# A minibinder for a staphylococcal substrate-binding protein

The target is the substrate-binding protein of a Staphylococcus ABC transporter, or possibly one domain of it.

Target sequence: VKMSADEENSAKSMKKNTEILGKIYEKEDKAKELNKEFDDKVASIKDKTKEFKDQTAAFLLVNEGELSTFGANERFGSMIFNTMGFKPVDESIKNSQHGQNITNEYLVEKNPDMIFAMDRGQAIGGKSTAKKALGNDVIKDVDAVKNDKVYELDPKLWYFASGSTTTSVKQIEEVEKAIDKN

The site includes the target's N-terminal segment, an adjoining helical surface and a stretch bearing aromatic residues. A 71-residue minibinder meets it mainly through binder helices 2 and 3.

Starting binder: SIKDVFSDFSPKQKDVYDLVINMLNNGITEEAIQQLFIAADEKSEDLSDEEKKELYNIKSSARSIYDFLSA

Co-folded model of the target and the binder:
Amino acid sequence: VKMSADEENSAKSMKKNTEILGKIYEKEDKAKELNKEFDDKVASIKDKTKEFKDQTAAFLLVNEGELSTFGANERFGSMIFNTMGFKPVDESIKNSQHGQNITNEYLVEKNPDMIFAMDRGQAIGGKSTAKKALGNDVIKDVDAVKNDKVYELDPKLWYFASGSTTTSVKQIEEVEKAIDKN
Amino acid sequence: SIKDVFSDFSPKQKDVYDLVINMLNNGITEEAIQQLFIAADEKSEDLSDEEKKELYNIKSSARSIYDFLSA
């Protein structure tokens, strides 16, 4: 049996794969509990994101000082935009496993209300941070930066997560906590 | 078993292939998952869209199995 990940429908494929694992390991009740927990967390965050229906968000990956952004049907953006319900600031981003390279001037032009960011270097053991990369004068007047809505996400949780309801629940909980502070 | 999930994967990158074989033989660990994600993401310039999707499925499968068994 081959499990598959679907970036456009990541929530659906994750739950299907959890059911497959329940059958393989004869733990169907566990699979049902994990999927219910995921569904409950999705419902919870979507209730909160309704309050942000007029606000836009960007997801940024920082890699060696370079910025990349992800759209709704891609790796990280599927979680933020499809599963959680935040509105992407740029709906033109095409499917990419590595994201689309962007500049600081791109952020000024798009002017998102919220930025979710993680630093790949920190995920793999380095000392760089997304906060440091985004602490520059070029973007200081971007609404997300100006209004203190730059949410630095746990790099290991995000970089090493893919297609698991368990890590997805943790990602949802992290974002809920972050947005509740602001 | 994880063989039921991984048996059809055939990644071209040797270090990704070796990690898959190690997980088949010795089980999945968090350290192996992290090495797999790093290796899979480093070199994809010559891969078709289908091959890139296979790498994503390998990463997702490893993470999903480990998390399921650990939950």
């Amino acid at each position: 049996v081959k499990m598959s990940a679907d970036e456009e429908n990541s929530a659906k494929s994750m739950k299907k794969n959890t059911e497959i694992l329940g059958k393989i390991y004869e733990k169907e009740d566990k699979a049902k509990e994990l999927n219910k927990e995921f569904d409950d967390k999705v419902a919870s965050i979507k209730d909160k994101t309704k309050e942000f229906k007029d606000q836009t968000a960007a997801f940024l990956l920082v890699n060696e000082g370079e910025l990349s952004t992800f759209g709704a049907n891609e790796r990280f953006g599927s979680m933020i935009f499809n599963t959680m319900g935040f509105k992407p600031v740029d709906e033109s981003i095409k499917n990419s496993q590595h994201g689309q390279n962007i500049t600081n001037e791109y952020l000024v032009e798009k002017n998102p209300d919220m930025i979710f960011a993680m630093d790949r270097g920190q995920a793999i053991g380095g000392k760089s941070t997304a906060k440091k990369a985004l602490g520059n004068d070029v973007i200081k007047d971007v609404d997300a930066v100006k209004n203190d809505k730059v949410y630095e996400l746990d790099p290991k949780l995000w970089y090493f997560a893919s297609g698991s309801t368990t890590t997805s629940v943790k990602q949802i909980e992290e974002v809920e906590k972050a947005i509740d502070k602001n | 078993s994880i063989k039921d999930v991984f048996s059809d994967f055939s990644p071209k990158q040797k270090d990704v292939y070796d990690l898959v074989i190690n997980m088949l033989n010795n089980g999945i660990t968090e350290e192996a998952i992290q090495q797999l994600f790093i290796a899979a993401d480093e070199k994809s310039e010559d891969l078709s869209d289908e091959e890139k999707k296979e790498l994503y499925n390998i990463k997702s499968s490893a993470r999903s199995i480990y998390d399921f068994l650990s939950a």

Every structure and change in binding here is computed, and none is measured. Each round mutates the baseline, the best binder up to that point, and is compared with it.

## Around target Y159 and F160

Q: Round 1 is I33D/R63W. Binder I33 grazes target F160, while R63 hydrogen-bonds to that residue's backbone and touches target S164. Is the predicted effect on affinity positive, negative or null?

A: Strongly negative. D33 still grazes target F160, and W63 rests against target A161 without the hydrogen bond. Binder D41 also trades its salt bridge with target R75 for one with R120. Losing arginine's backbone bond may be costly, though the new charge at 33 could contribute.

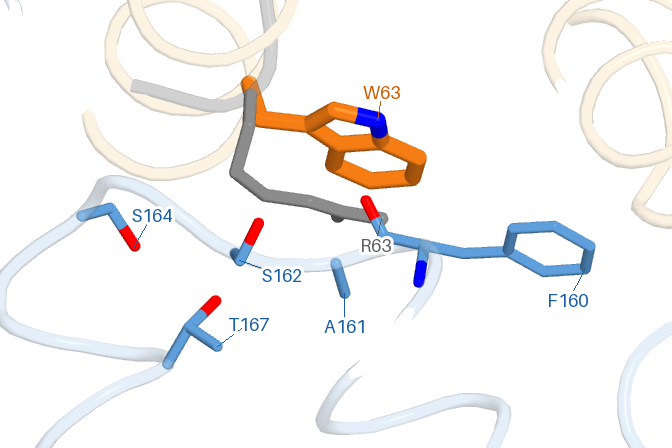
R63W near target F160, A161 and S164, with the old side chain gray, the new one orange and target residues blue. Throughout, dashed lines are the polar contacts of just the one model drawn; a bond that most other predictions lack is treated as absent in the text.

Q: Round 2 is Q34L/I65M. Binder Q34 lies against target F160, and I65 brushes target L21 and Y25. Is it correct that this variant outperforms the baseline?

A: Incorrect; it is predicted to underperform. L34 keeps target F160 and M65 reaches target L21, but binder I38 loses F160 and R63 loses target S164. The greasier surface may disturb its neighbors' fit.

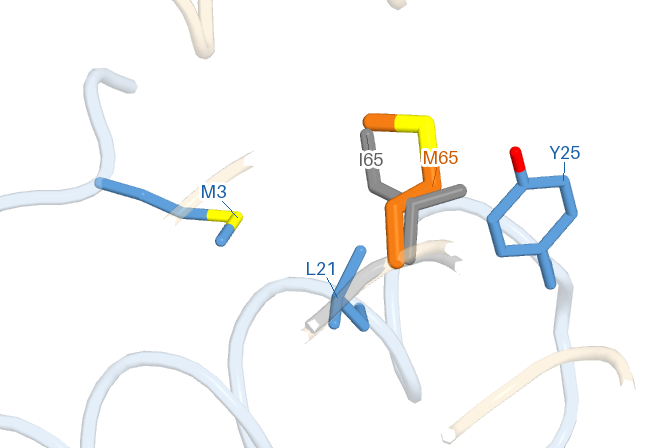
I65M beside target M3, L21 and Y25.

Q: Round 3 is D41Y/S60G. Binder D41 forms a salt bridge with target R75 and a hydrogen bond with Y159, and S60 hydrogen-bonds to target S162. Would the variant bind more weakly or more strongly?

A: Much more weakly, the model predicts. Y41 only skims target R75 and Q97, and G60 skims target G163. The binder shifts, taking Q34 and F37 off target F160. Tyrosine cannot replace the charge pairing and glycine tends to destabilize helices, so either could be responsible.

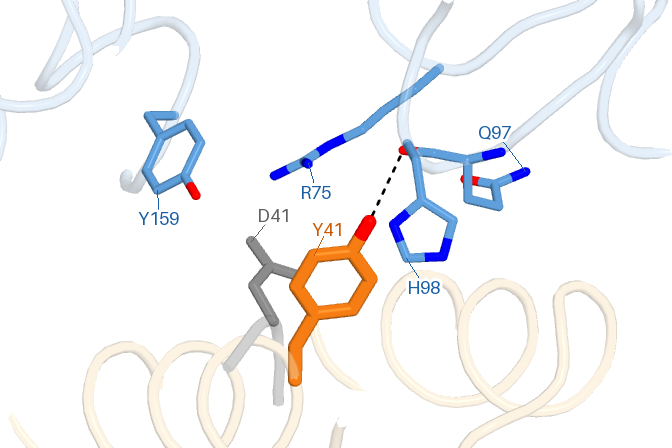
D41Y among target R75, Q97, H98 and Y159.

Q: Round 4 is I38M/K59R. Binder I38 touches target I124 and F160, and K59 sits near the like charge of target R75. Tighter or looser binding?

A: Neither, really, in the prediction, so the starting design remains the baseline. M38 keeps target I124 but not F160. R59 is still positive, which presumably preserves any repulsion from target R75.

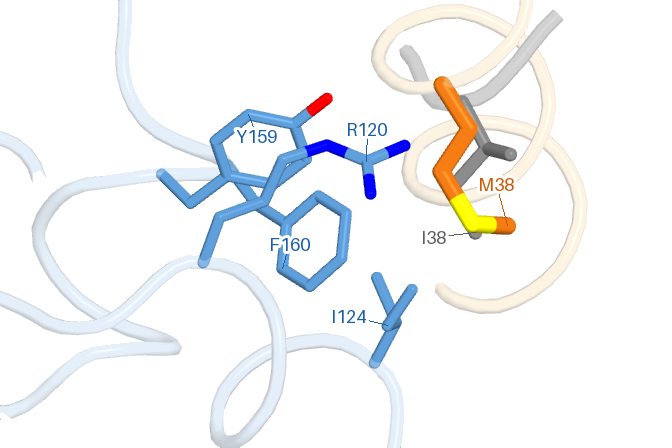
I38M near target I124, Y159 and F160.

## Along binder helix 3 and across to helix 2

Q: Round 5 is N57T/K59M. Binder N57 touches target S4 and hydrogen-bonds to the backbone of target A5, while K59 is close to target R75. Is the computed effect on affinity positive, negative or null?

A: Positive, and both mutations enter the baseline. T57 nestles against target A5, and M59 makes no lasting contact. Binder V5 gains a backbone hydrogen bond with target M3 and contact with I24, and binder D8 pairs with target K2. Relief of charge repulsion is plausible, since arginine at 59 brought no gain, but threonine may share the credit.

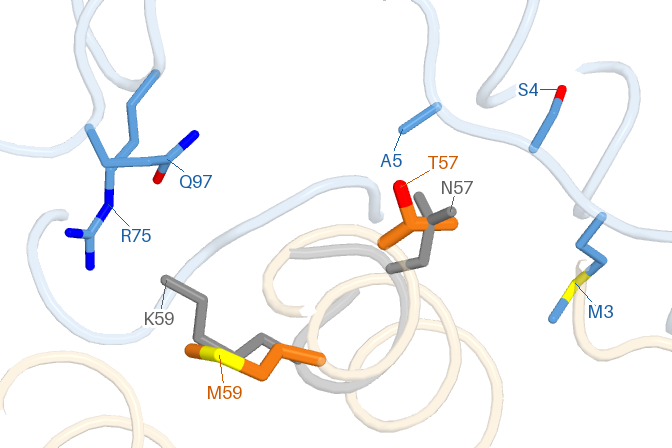
N57T/K59M with target S4, A5, R75 and Q97.

Q: Round 6 is I38L/L69E. Binder I38 contacts target I124 and F160, and L69 leans on target Y25. Is it correct that this variant beats the baseline?

A: Incorrect; its predicted binding is weaker. L38 keeps both partners, and E69 touches and hydrogen-bonds to target Y25. However, binder V5 loses its backbone bond to target M3 and its contact with I24. Burying a charge beside this hydrophobic patch may cost more than the new bond returns.

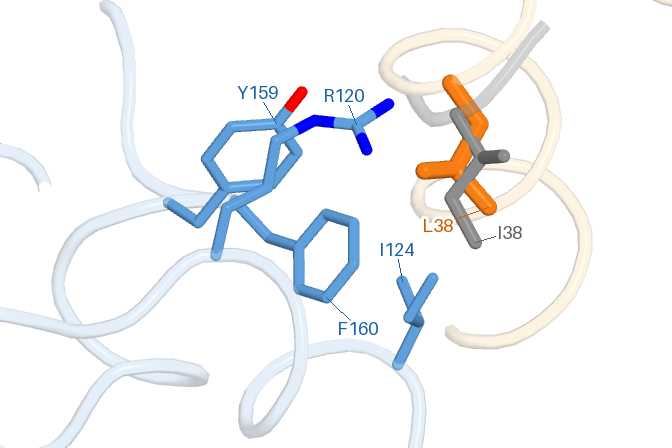
I38L near target R120, I124 and F160.

Q: Round 7 is S61W/L69I. Binder S61 just reaches target M3, and L69 rests on target Y25. Would binding be weaker or stronger?

A: Weaker, by the model's estimate. W61 lies against target M3 and I69 keeps target Y25, so the contacts do not explain the decline.

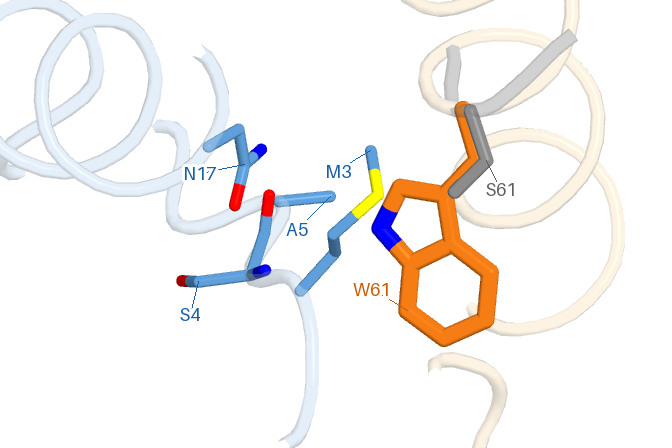
S61W beside target M3, S4, A5 and N17.

Q: Round 8 is F6P/F37H. Binder F6 brushes target K2, and F37 sits against the target loop around F160 and S162. Tighter or looser?

A: Much looser, as modelled. H37 touches target Y159 and F160 and hydrogen-bonds to S162 and the A161 backbone. P6 has no stable partner, binder V5 leaves target M3, and binder I2 leaves target Y25. Proline may distort the binder's N-terminal loop, and histidine's polar bonds may poorly replace a hydrophobic ring.

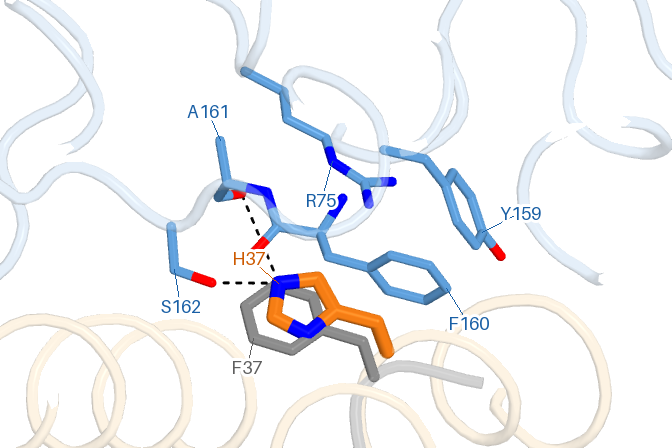
F37H against target Y159, F160, A161 and S162.

Q: Round 9 is S44A/S60V. Binder S44 hydrogen-bonds to target H98, and S60 touches target S162 and bonds to its backbone. Is the expected effect on affinity positive, negative or null?

A: Positive, and both mutations are carried forward. A44 has no persistent contact, while V60 fits against target A5, S162 and G163. Valine plausibly fills a space that serine, and glycine earlier, leave open. Alanine may also help by favoring the helix.

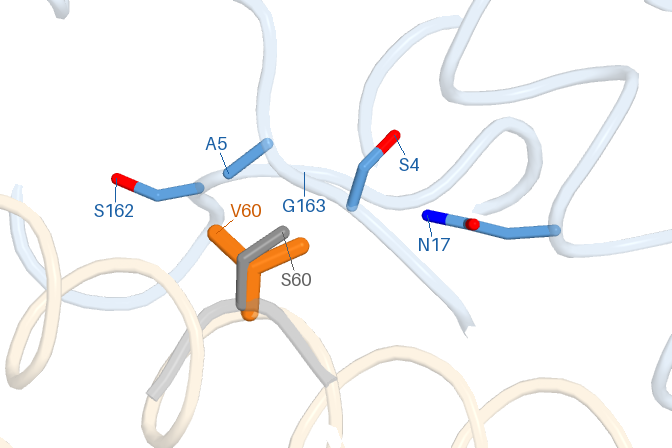
S60V among target A5, S162 and G163.

## The binder's aromatic contacts and C-terminal end

Q: Round 10 is F37I/Y56L. Binder F37 contacts target F160 and S162, and Y56 spans target A5, E7, R75 and S162. Is it correct that this variant outperforms the baseline?

A: Incorrect; it is computed to underperform. I37 touches target Y159 and F160, and L56 retains only target A5 and E7. Both lose target S162, and binder V5 loses target I20 and I24. The smaller side chains probably cover less of this surface than the rings do.

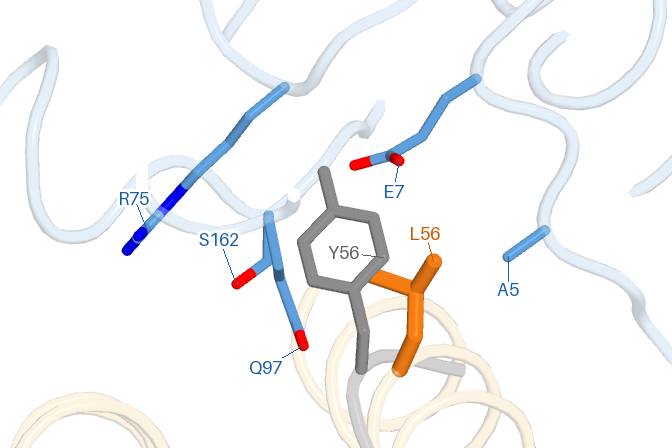
Y56L with target A5, E7, R75 and S162.

Q: Round 11 is F37Y/D67Y. Binder F37 meets target F160 and S162, while D67 hydrogen-bonds to target S164 and touches T166. Would the variant bind more weakly or more strongly?

A: Far more weakly, in the prediction. Y37 keeps only target F160, and Y67 moves to target T167 without the hydrogen bond. Binder Y56 also loses target R75 and S162. A bulky ring at 67 likely suits these small hydroxyl-bearing residues less well than aspartate does.

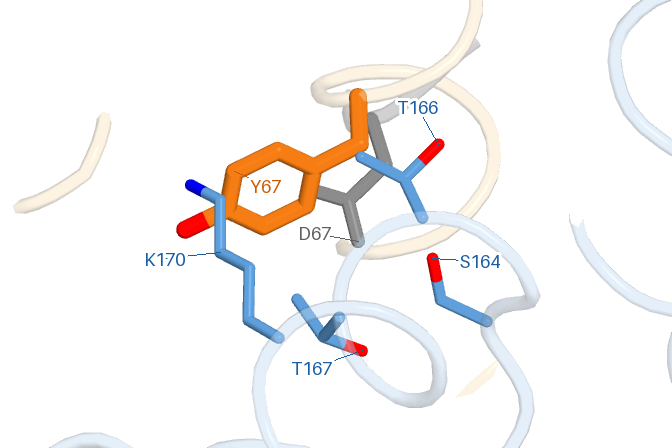
D67Y near target S164, T166 and T167.

Q: Round 12 is L36F/L69A. Binder L36 has no consistent target partner, and L69 lies against target Y25. Tighter or looser?

A: Predicted to be much looser. F36 also stays clear of the target, and A69 only grazes target Y25 and K30. Binder V5 loses target I20, I24 and its backbone bond to M3. Alanine probably leaves a gap, while phenylalanine might disturb the binder's own packing.

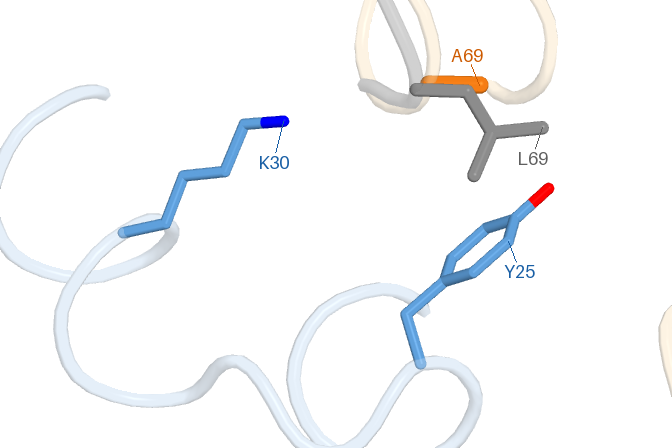
L69A beside target Y25 and K30.

Q: Round 13 is Y56L/L69A. Binder Y56 reaches target A5, E7, R75 and S162, and L69 covers target Y25. Is the modelled effect on affinity positive, negative or null?

A: Negative. L56 gives up target R75 and S162, A69 hardly reaches target Y25, and binder V5 loosens as in round 12. A new salt bridge from binder E42 to target R120 apparently cannot offset the lost packing.

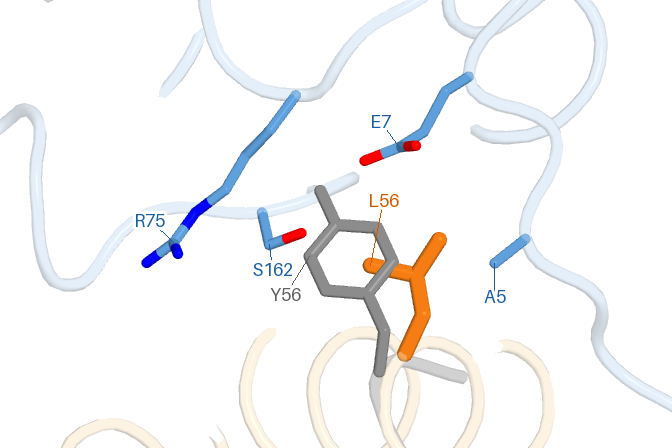
Y56L near target A5, E7, R75 and S162.

Q: Round 14 is I38L/Y56L. Binder I38 adjoins target I124 and F160, and Y56 lies across target A5, E7, R75 and S162. Is it correct that this variant improves on the baseline?

A: Incorrect; the model expects weaker binding. L38 preserves its partners, but L56 again misses target R75 and S162, and binder T57 loses target A5. Leucine's shorter reach at 56 is the likelier cause, though it is never tried alone.

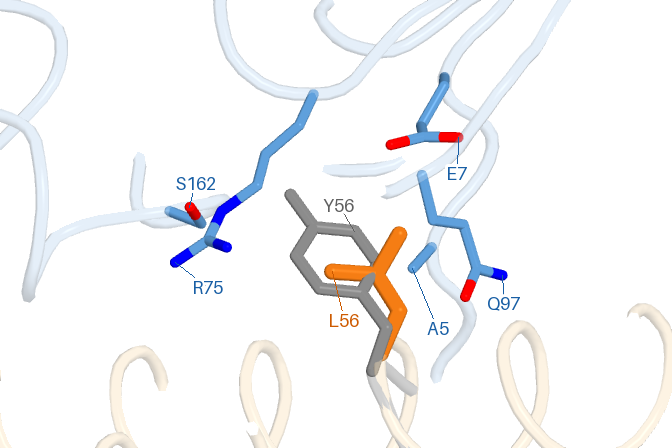
Y56L among target A5, E7, R75, Q97 and S162.

Q: Round 15 is L36F/Y56L. Binder L36 makes no regular target contact, whereas Y56 touches target A5, E7, R75 and S162. Would binding be weaker or stronger?

A: Much weaker, as computed. F36 finds no partner, L56 keeps only target A5 and E7, and binder V5 leaves target I20 and I24. Both L36F variants fall further than the one combining their other mutations in round 13. That suggests an indirect cost of phenylalanine at 36, perhaps through the binder's fold.

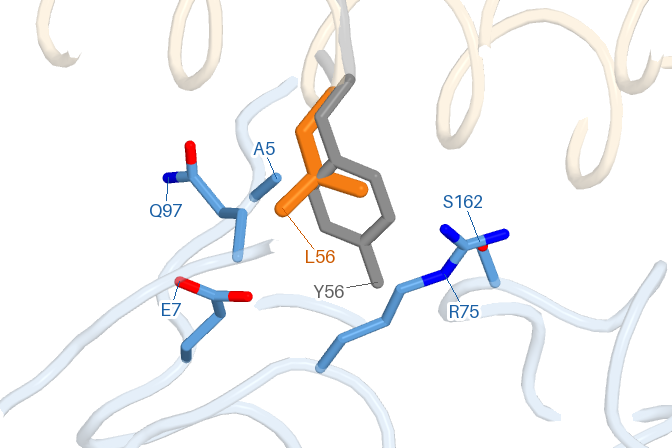
Y56L shown with target A5, E7, R75 and Q97.

Q: Round 16 is F37Y/A71K. Binder F37 rests on target F160 and S162, while A71 touches target L34 and bonds through its backbone to target K30. Tighter or looser?

A: Looser, the model predicts. Y37 keeps its partners, adds target Y159 and hydrogen-bonds to the target S162 backbone. K71 retains alanine's contacts and adds a salt bridge with target E37. Losses elsewhere may outweigh these gains: binder F6 and S7 lose hydrogen bonds to target K2 and M3, and binder I65 leaves target L21.

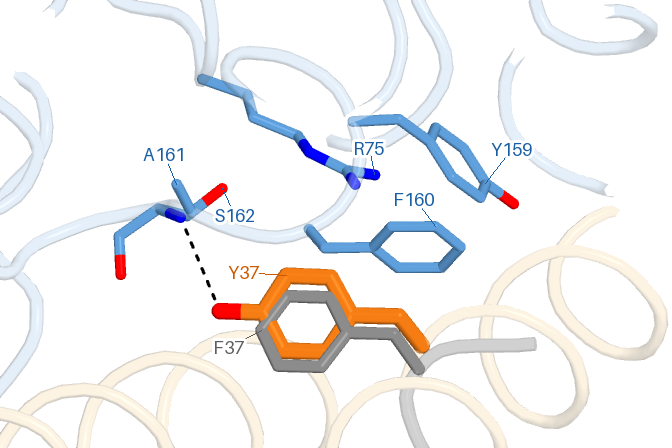
F37Y against target Y159, F160 and S162.

## The whole interface

The best design is the round 9 baseline, carrying S44A/N57T/K59M/S60V. It is predicted to bind better than the start, and its interface is modelled with confidence.

Final binder: SIKDVFSDFSPKQKDVYDLVINMLNNGITEEAIQQLFIAADEKAEDLSDEEKKELYTIMVSARSIYDFLSA

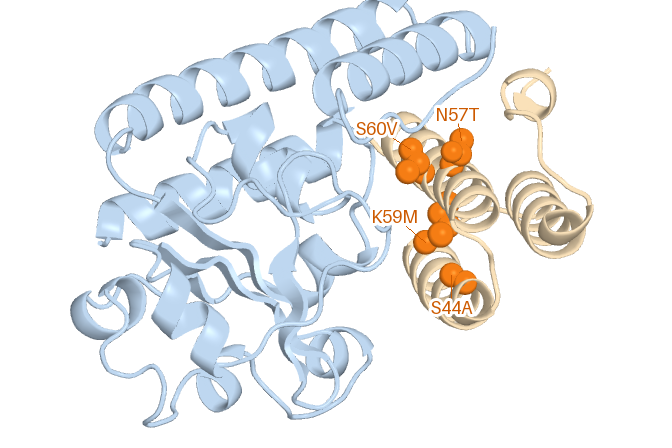
The final complex, with the target pale blue, the binder pale orange and side chains that differ from the start as orange spheres.

Because mutations come in pairs, preferences at single positions are inferences. Around target Y159 through S164, the predictions favor hydrophobic binder F37 and I38 (methionine may serve at 38) and compact, nonpolar V60. They also favor well-placed polar groups: binder D41 paired with target R75, R63 and S64 bonding to the target backbone, and D67 bonding to target S164.

The preferred designs have a broad aromatic at binder 56, threonine at 57, an uncharged residue at 59 and, in the best, alanine at 44. Binder F68, never mutated, nestles among the target helices, with L69 against target Y25. The binder's N-terminal loop lies along target K2 and M3, and many variants predicted to be weaker loosen it.

The predictions argue against bulky rings at binder 36, 41, 61, 63 and 67, proline at 6, glycine at 60, and replacing F37, Y56 or L69 with the residues tried. Extra hydrogen bonds or salt bridges do not ensure a predicted gain when existing contacts give way.